# Shaping a minibinder against methionine–tRNA ligase

A leucine on an accessible β-strand marks this site on methionine–tRNA ligase from the Microgenomates group. A small patch of proline and valine lies nearby, and charged side chains surround both. Our starting binder has 82 residues. Every structure here is a computer prediction, and every effect is calculated from the modelled interface rather than measured.

Target: METINFEDFNKIDLRVGEILTAEKIPQTENLLRLVVDFGKLGKKKVITGIFRWYKPEELVGKQAIFVFNLAPKEIRGELSEAMILTAEQADGSYVIIVPQKKSPPGAKVF

Starting binder: SEKVKEIVDGIFDEVIDMNLTLKGKSFLYAGPKGLTKEEAEEVLKEIKKDERFKDYSVSFFEKSYDDDDPSKIIYIYKVTLK

Modelled complex:
């Protein structure tokens, strides 16, 4: 297992985001489109493959932890500009990572 | 009224960004925390008058935004292409 130093960790900008909109992407089996509010840092579009475990109604209005500075990636013709953090479960499902207490949108995670 | 206008404009910004093309498809939009039910209804009333929404229907439902406190209510708008 490779270790990293603190400088390497600091390259990743982790932020609390608040899910402003949520939609199942038509004609995909598992993709959701989110617009995520990061407060003063603005809004970002996130494409994530967790519809199997999370319906839009469960996500909209929730806070979660995101990789904010992810290079944009095109997925099914849309740019995904950040990444929601998930934890893989023993049964192969994924759960989102959320702040235990409500935080300001855009709050730095470290 | 300025608060209501900001919410209406915010919903329309996401209507533009979503660019729905299939009738009956919808997205969910989280209203701001601290909105009363009366204010949420006023948003819908203003949307019904707004020509920008002529091709959309909008409704809302409430949910808790804090799993440990059901009294913490947020209003979720559902925007559907007619």

The binder's first strand pairs with the target's, its Leu28 and Ala30 making backbone hydrogen bonds to target Ala22 and Leu20. Each mutant carries swaps in the binder and is compared with the current lead, initially this starting design.

## Asp67→Ile

Q: What happens when a loop acid turns hydrophobic?

A: Predicted binding is sharply reduced. Asp67 forms a salt bridge with target Lys62, which isoleucine cannot do. The mutant has no reliable docked position, so the exact cause is uncertain.

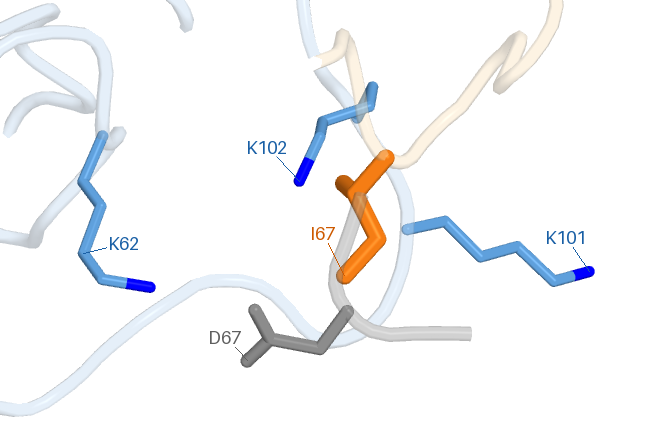
Asp67→Ile near target Lys62, Lys101 and Lys102, with the old side chain gray, the new one orange and target residues blue. Throughout, dashed lines are the polar contacts of just the one model drawn; only those that persist from model to model count as bonds in the text.

## Met18→Tyr

Q: How does an aromatic ring fare on the first helix?

A: This mutant is expected to be a weaker binder. Tyrosine keeps methionine's contacts with target Glu23 and Arg33 and adds a hydrogen bond to Thr21. A flexible chain may simply fit here better than a rigid ring.

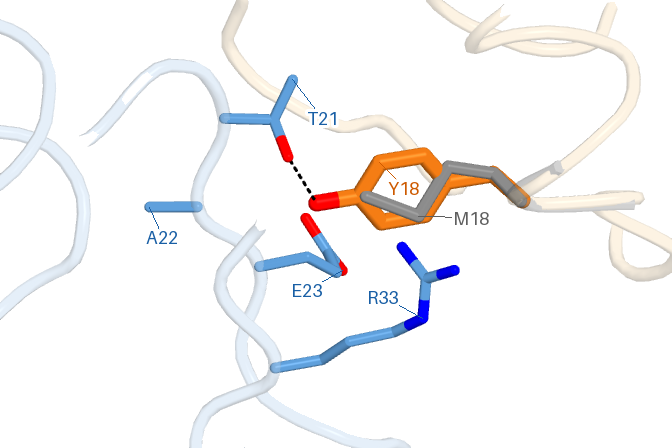
Met18→Tyr beside target Thr21, Glu23 and Arg33.

## Leu20→Asp

Q: What does a negative charge do in the loop after that helix?

A: Predicted binding is improved, and this becomes the current lead. The binder's Leu20 only grazes target Glu23, and aspartate makes no consistent contact, so the interface offers no clear explanation.

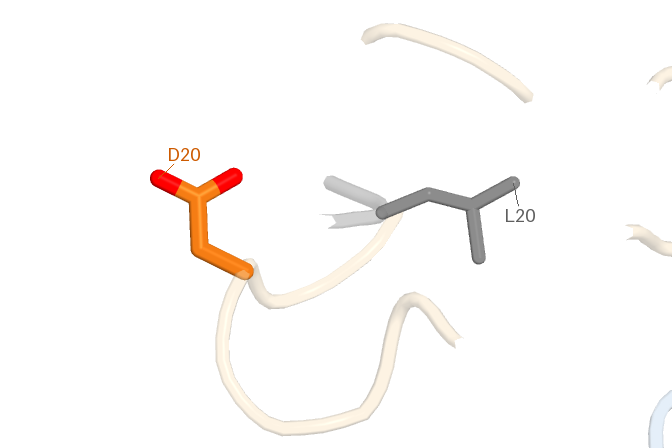
Leu20→Asp, with no target residue close enough to draw.

## Leu22→Glu/Phe27→Lys/Phe61→Tyr

Q: What follows from more polar residues in the loop and two strands?

A: The trio is predicted to weaken binding. Phe27 rests against target Thr21 and Glu23, whereas lysine keeps only Glu23. Binder Glu14 also loses its contacts, while positions 22 and 61 are marginal before and after. No single swap can be blamed.

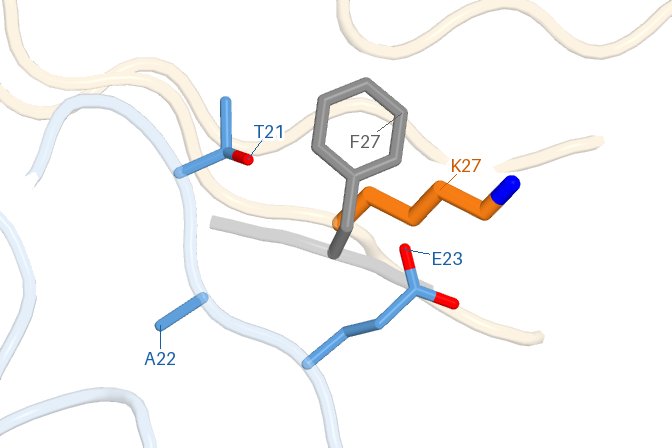
Phe27→Lys beside target Thr21, Ala22 and Glu23.

## Leu28→Glu/Lys33→Arg

Q: How do an acid in the pairing strand and a loop arginine perform?

A: Expect a much weaker binder. Leu28 nestles against target Pro56, Glu57 and Val60. Glutamate retains only Val60 of these and loses the backbone pairing with Ala22, plausibly because a charge suits this patch poorly. Arg33 keeps the bridge to target Glu18 and adds hydrogen bonds, but binder Glu14 loses its bridge to Lys43.

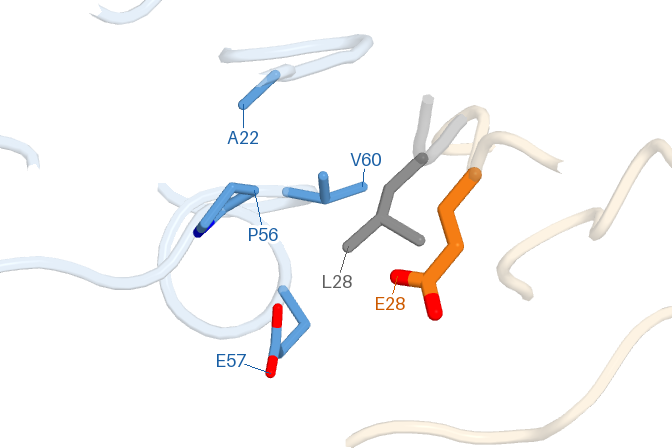
Leu28→Glu among target Ala22, Pro56, Glu57 and Val60.

## Glu14→Gln/Leu22→Gln/Lys23→Arg

Q: What if a helix acid is neutralized alongside two loop swaps?

A: Predicted binding drops steeply. Glu14 touches target Leu20 and Thr21 and pairs with Lys43; glutamine keeps only Thr21. Binder Asp17 also loses its bridges to Arg33 and Lys45. The loop positions make little contact, so the missing charge is a likely suspect.

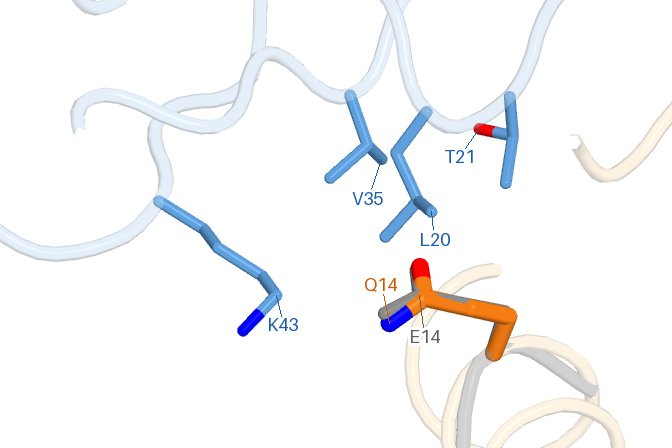
Glu14→Gln near target Leu20, Thr21, Val35 and Lys43.

## Ser26→Val/Lys63→Leu/Ile74→Leu

Q: What do aliphatic swaps across three strands do?

A: They are predicted to weaken binding greatly, leaving no dependable pose. Lys63 donates hydrogen bonds to the backbone of target Glu57 and Val60, which leucine's side chain cannot. That may be the cause, as Ser26 and Ile74 hardly reach the target.

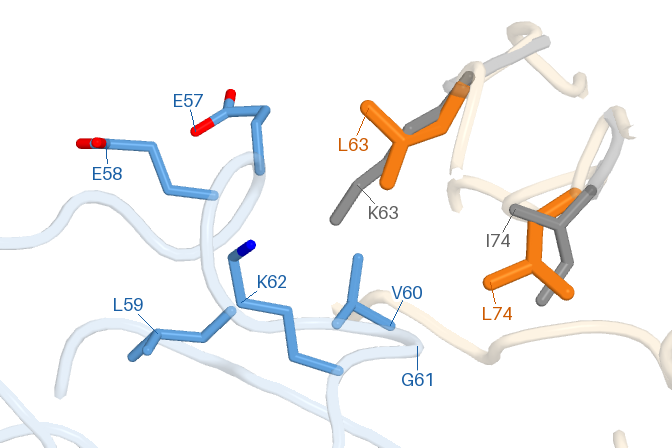
Lys63→Leu/Ile74→Leu beside target residues Glu57 through Lys62.

## Gly24→Asn

Q: What does adding a side chain early in the first strand do?

A: Predicted binding is essentially unchanged, and the current lead stays. Where glycine has no steady contact, asparagine hydrogen-bonds to target Glu23 and touches Pro26. Binder Tyr65 stops packing against Lys102, perhaps offsetting this.

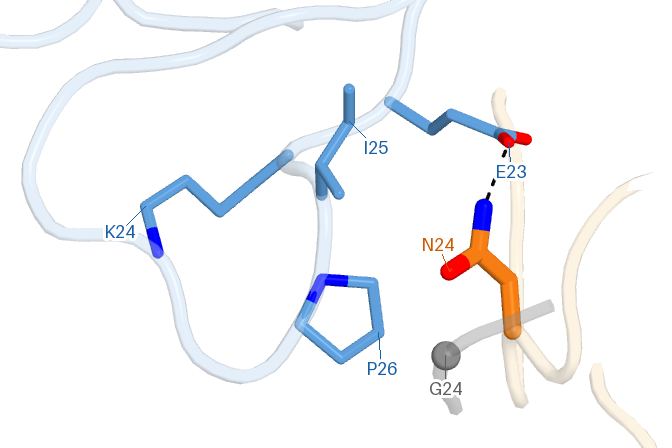
Gly24→Asn beside target Glu23, Lys24 and Pro26.

## Thr21→Asp

Q: How does a second aspartate, next to binder Asp20, fare?

A: The mutant is expected to be a far weaker binder. Binder Thr21 has no lasting target contact, and the mutant cannot be placed confidently. Contacts don't explain this; the loop's shape may be disturbed.

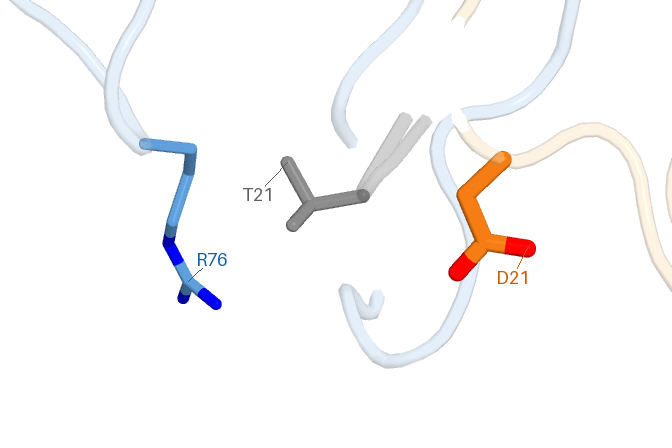
Thr21→Asp near target Arg76.

## Asp13→Glu/Lys25→Gln

Q: What comes of a longer helix acid and a neutral strand amide?

A: The pair is predicted to strengthen binding and joins the current lead. Neither original residue holds a contact. Glu13 now reaches target Lys43, while Gln25 hydrogen-bonds to Glu23 and the Lys24 backbone and leans on Pro26. Either or both could be responsible.

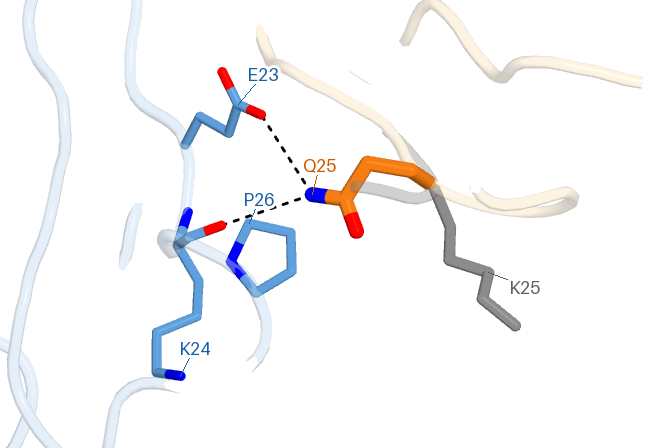
Lys25→Gln beside target Glu23, Lys24 and Pro26.

## Leu22→Glu/Tyr29→Phe/Ile74→Met

Q: What if the pairing strand loses a hydroxyl, with two peripheral swaps?

A: Predicted binding stays about level, so nothing is kept. Phe29 covers target Leu20 and Thr21 as tyrosine does. Met74 settles against Gly61, Glu22 loosens leucine's contact with Pro26, and binder Asp67 loses its salt bridge.

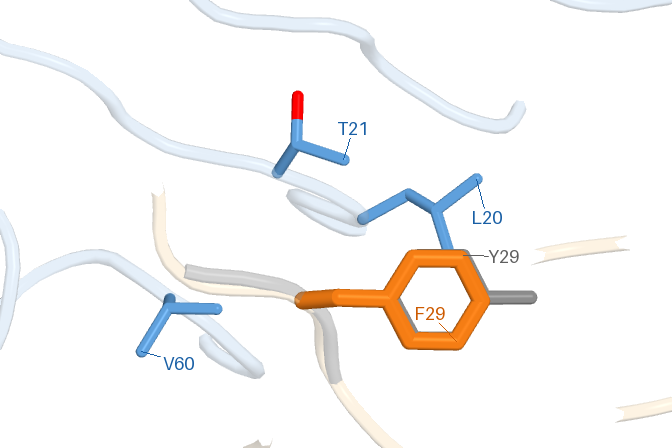
Tyr29→Phe near target Leu20, Thr21 and Val60.

## Leu22→Glu/Tyr29→Phe/Ile76→Val

Q: And if the accompanying third-strand swap trims Ile76 instead?

A: Again predicted binding is about the same, and the current lead stands. Valine still meets target Val60, and the other swaps behave as before. The Tyr29 hydroxyl appears dispensable.

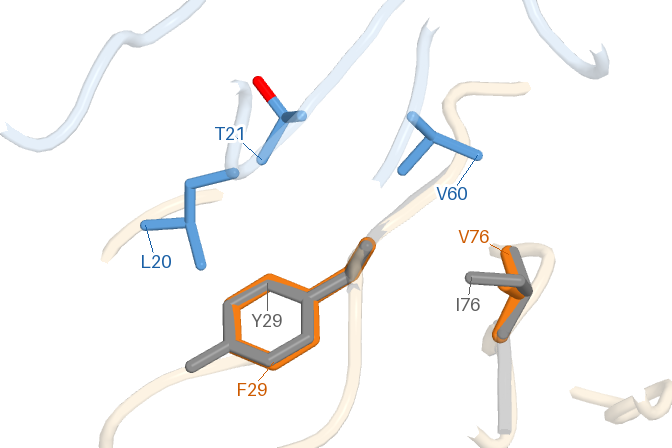
Tyr29→Phe/Ile76→Val near target Leu20, Thr21 and Val60.

## Asp17→Asn/Val43→Ile/Phe60→Tyr

Q: What happens when a helix acid becomes an amide, with two swaps outside the interface?

A: This is expected to be a stronger binder, and all three swaps carry forward. Asp17's bridges to target Arg33 and Lys45 give way to a backbone hydrogen bond from Asn17 to Lys45. Binder Asp20 takes over Arg33, and Met18 gains packing on Glu23 and Arg33. This rearrangement may help, though the swaps share the credit. Asp67's bridge disappears too, so it seems inessential.

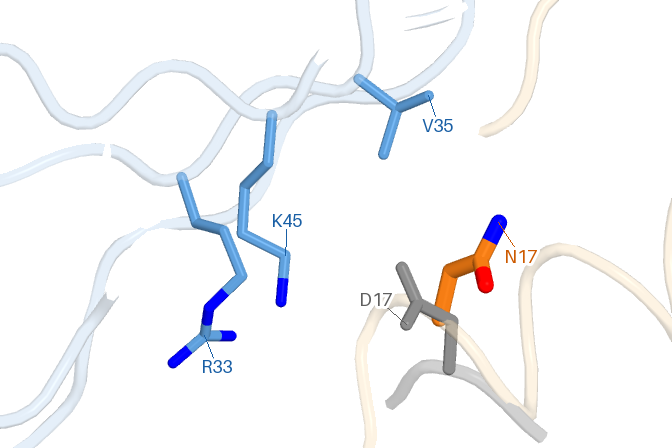
Asp17→Asn near target Arg33, Val35 and Lys45.

## Tyr29→Val

Q: How does a small, branched residue do in the pairing strand?

A: Predicted binding is greatly reduced, with no trustworthy pose. Tyrosine and phenylalanine both span target Leu20 and Thr21, and valine is probably too short to replace a ring.

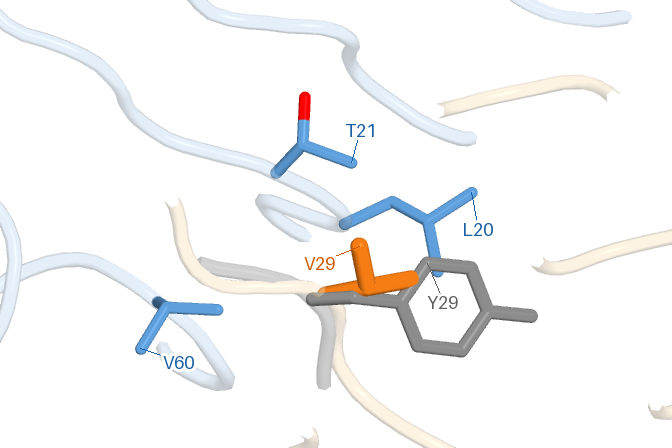
Tyr29→Val near target Leu20, Thr21 and Val60.

## Leu28→Trp

Q: What about a larger hydrophobe next door?

A: Tryptophan is predicted to weaken binding. It preserves leucine's pairing with target Ala22 and packing on Pro56, Glu57 and Val60, but binder Glu13 and Glu14 both lose Lys43. The extra bulk may shift the binder.

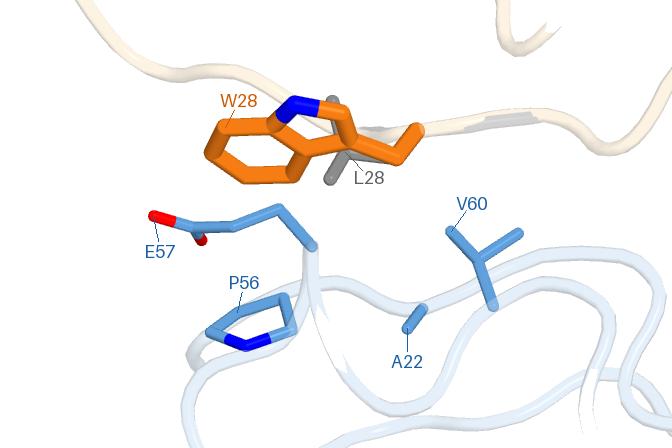
Leu28→Trp among target Ala22, Pro56, Glu57 and Val60.

## Met18→Phe/Leu28→Asn

Q: How does a helix ring combine with a polar strand residue?

A: The result is expected to be a much weaker binder, with no convincing pose. Both swaps replace packing residues: Met18 on target Thr21, Glu23 and Arg33, and Leu28 on the Pro56 and Val60 patch. Either could contribute.

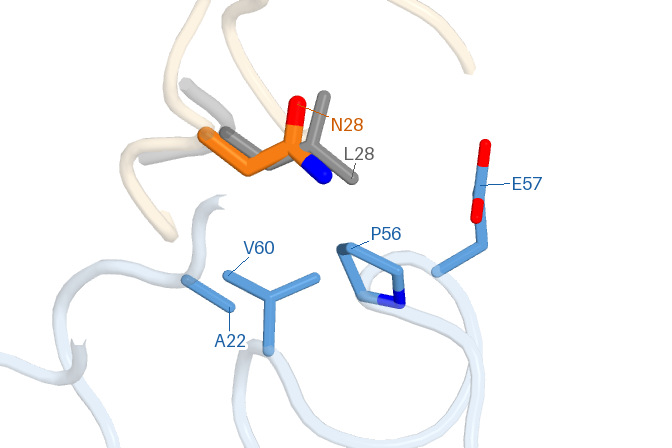
Leu28→Asn near target Ala22, Pro56, Glu57 and Val60.

## Met18→Phe/Leu22→Val/Tyr29→Phe

Q: What does that ring do alongside two conservative swaps?

A: Predicted binding is reduced. Phe18 keeps target Glu23 but loses Thr21 and Arg33, while Val22 and Phe29 preserve their predecessors' contacts. As with tyrosine, the ring at 18 looks the likeliest problem.

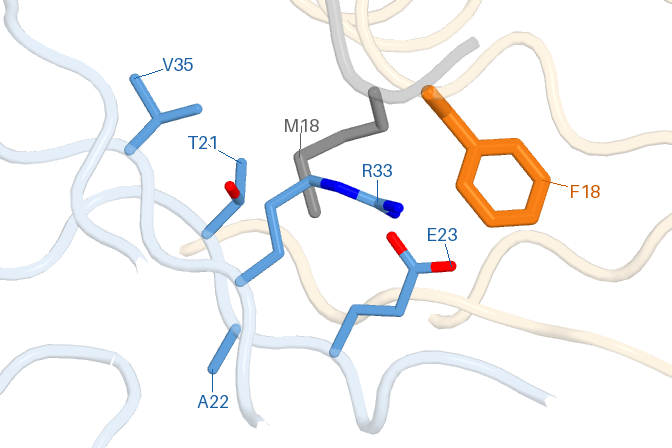
Met18→Phe near target Thr21, Glu23 and Arg33.

## Glu14→Val

Q: What if this helix acid alone turns hydrophobic?

A: The swap is predicted to weaken binding severely. Valine touches target Thr21 but gives up Leu20 and Lys43, and binder Glu13 loses its bridge as well. Together with the glutamine mutant, this suggests that the charge matters, and perhaps the reach.

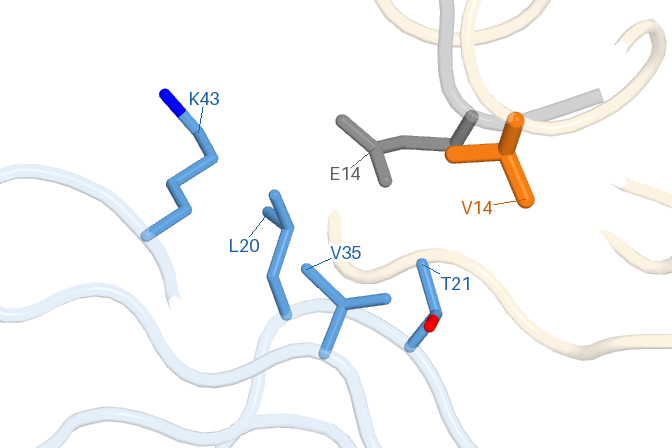
Glu14→Val near target Leu20, Thr21, Val35 and Lys43.

## What this target wants

The best design carries Asp13→Glu/Asp17→Asn/Leu20→Asp/Lys25→Gln/Val43→Ile/Phe60→Tyr. It is expected to be a much stronger binder than the start, and its interface is modelled with confidence.

Final binder: SEKVKEIVDGIFEEVINMNDTLKGQSFLYAGPKGLTKEEAEEILKEIKKDERFKDYSVSYFEKSYDDDDPSKIIYIYKVTLK

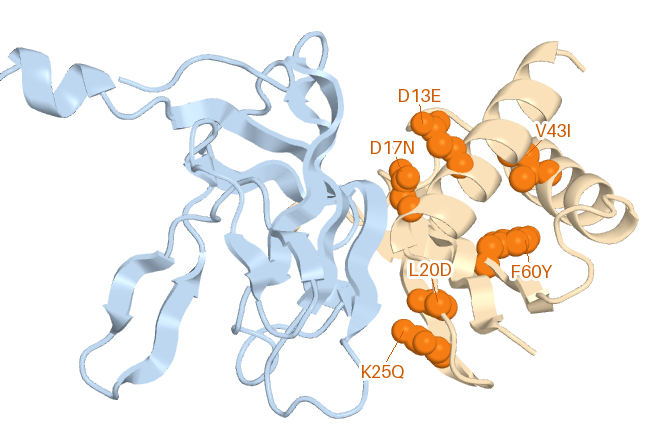
The final complex, with the target pale blue, the binder pale orange and changed side chains as orange spheres.

The predictions favor a binder strand paired with target Leu20 and Ala22. It carries Phe27 against Thr21 and Glu23, leucine at 28 on the Pro56 and Val60 patch, and an aromatic ring at 29 over Leu20 and Thr21. On the helix, they favor glutamate at 14 facing target Lys43 and flexible methionine at 18.

Around that core, the best model uses polar partners: binder Glu13 for target Lys43, Asp20 for Arg33, Gln25 for Glu23, Lys33 for Glu18, and Lys63 for the backbone around Glu57 and Val60.

The predictions argue against removing the charge at 14, rings at 18, polar or oversized residues at 28, and valine at 29. Aspartate at 21 and isoleucine at 67 also fare badly, for less clear reasons.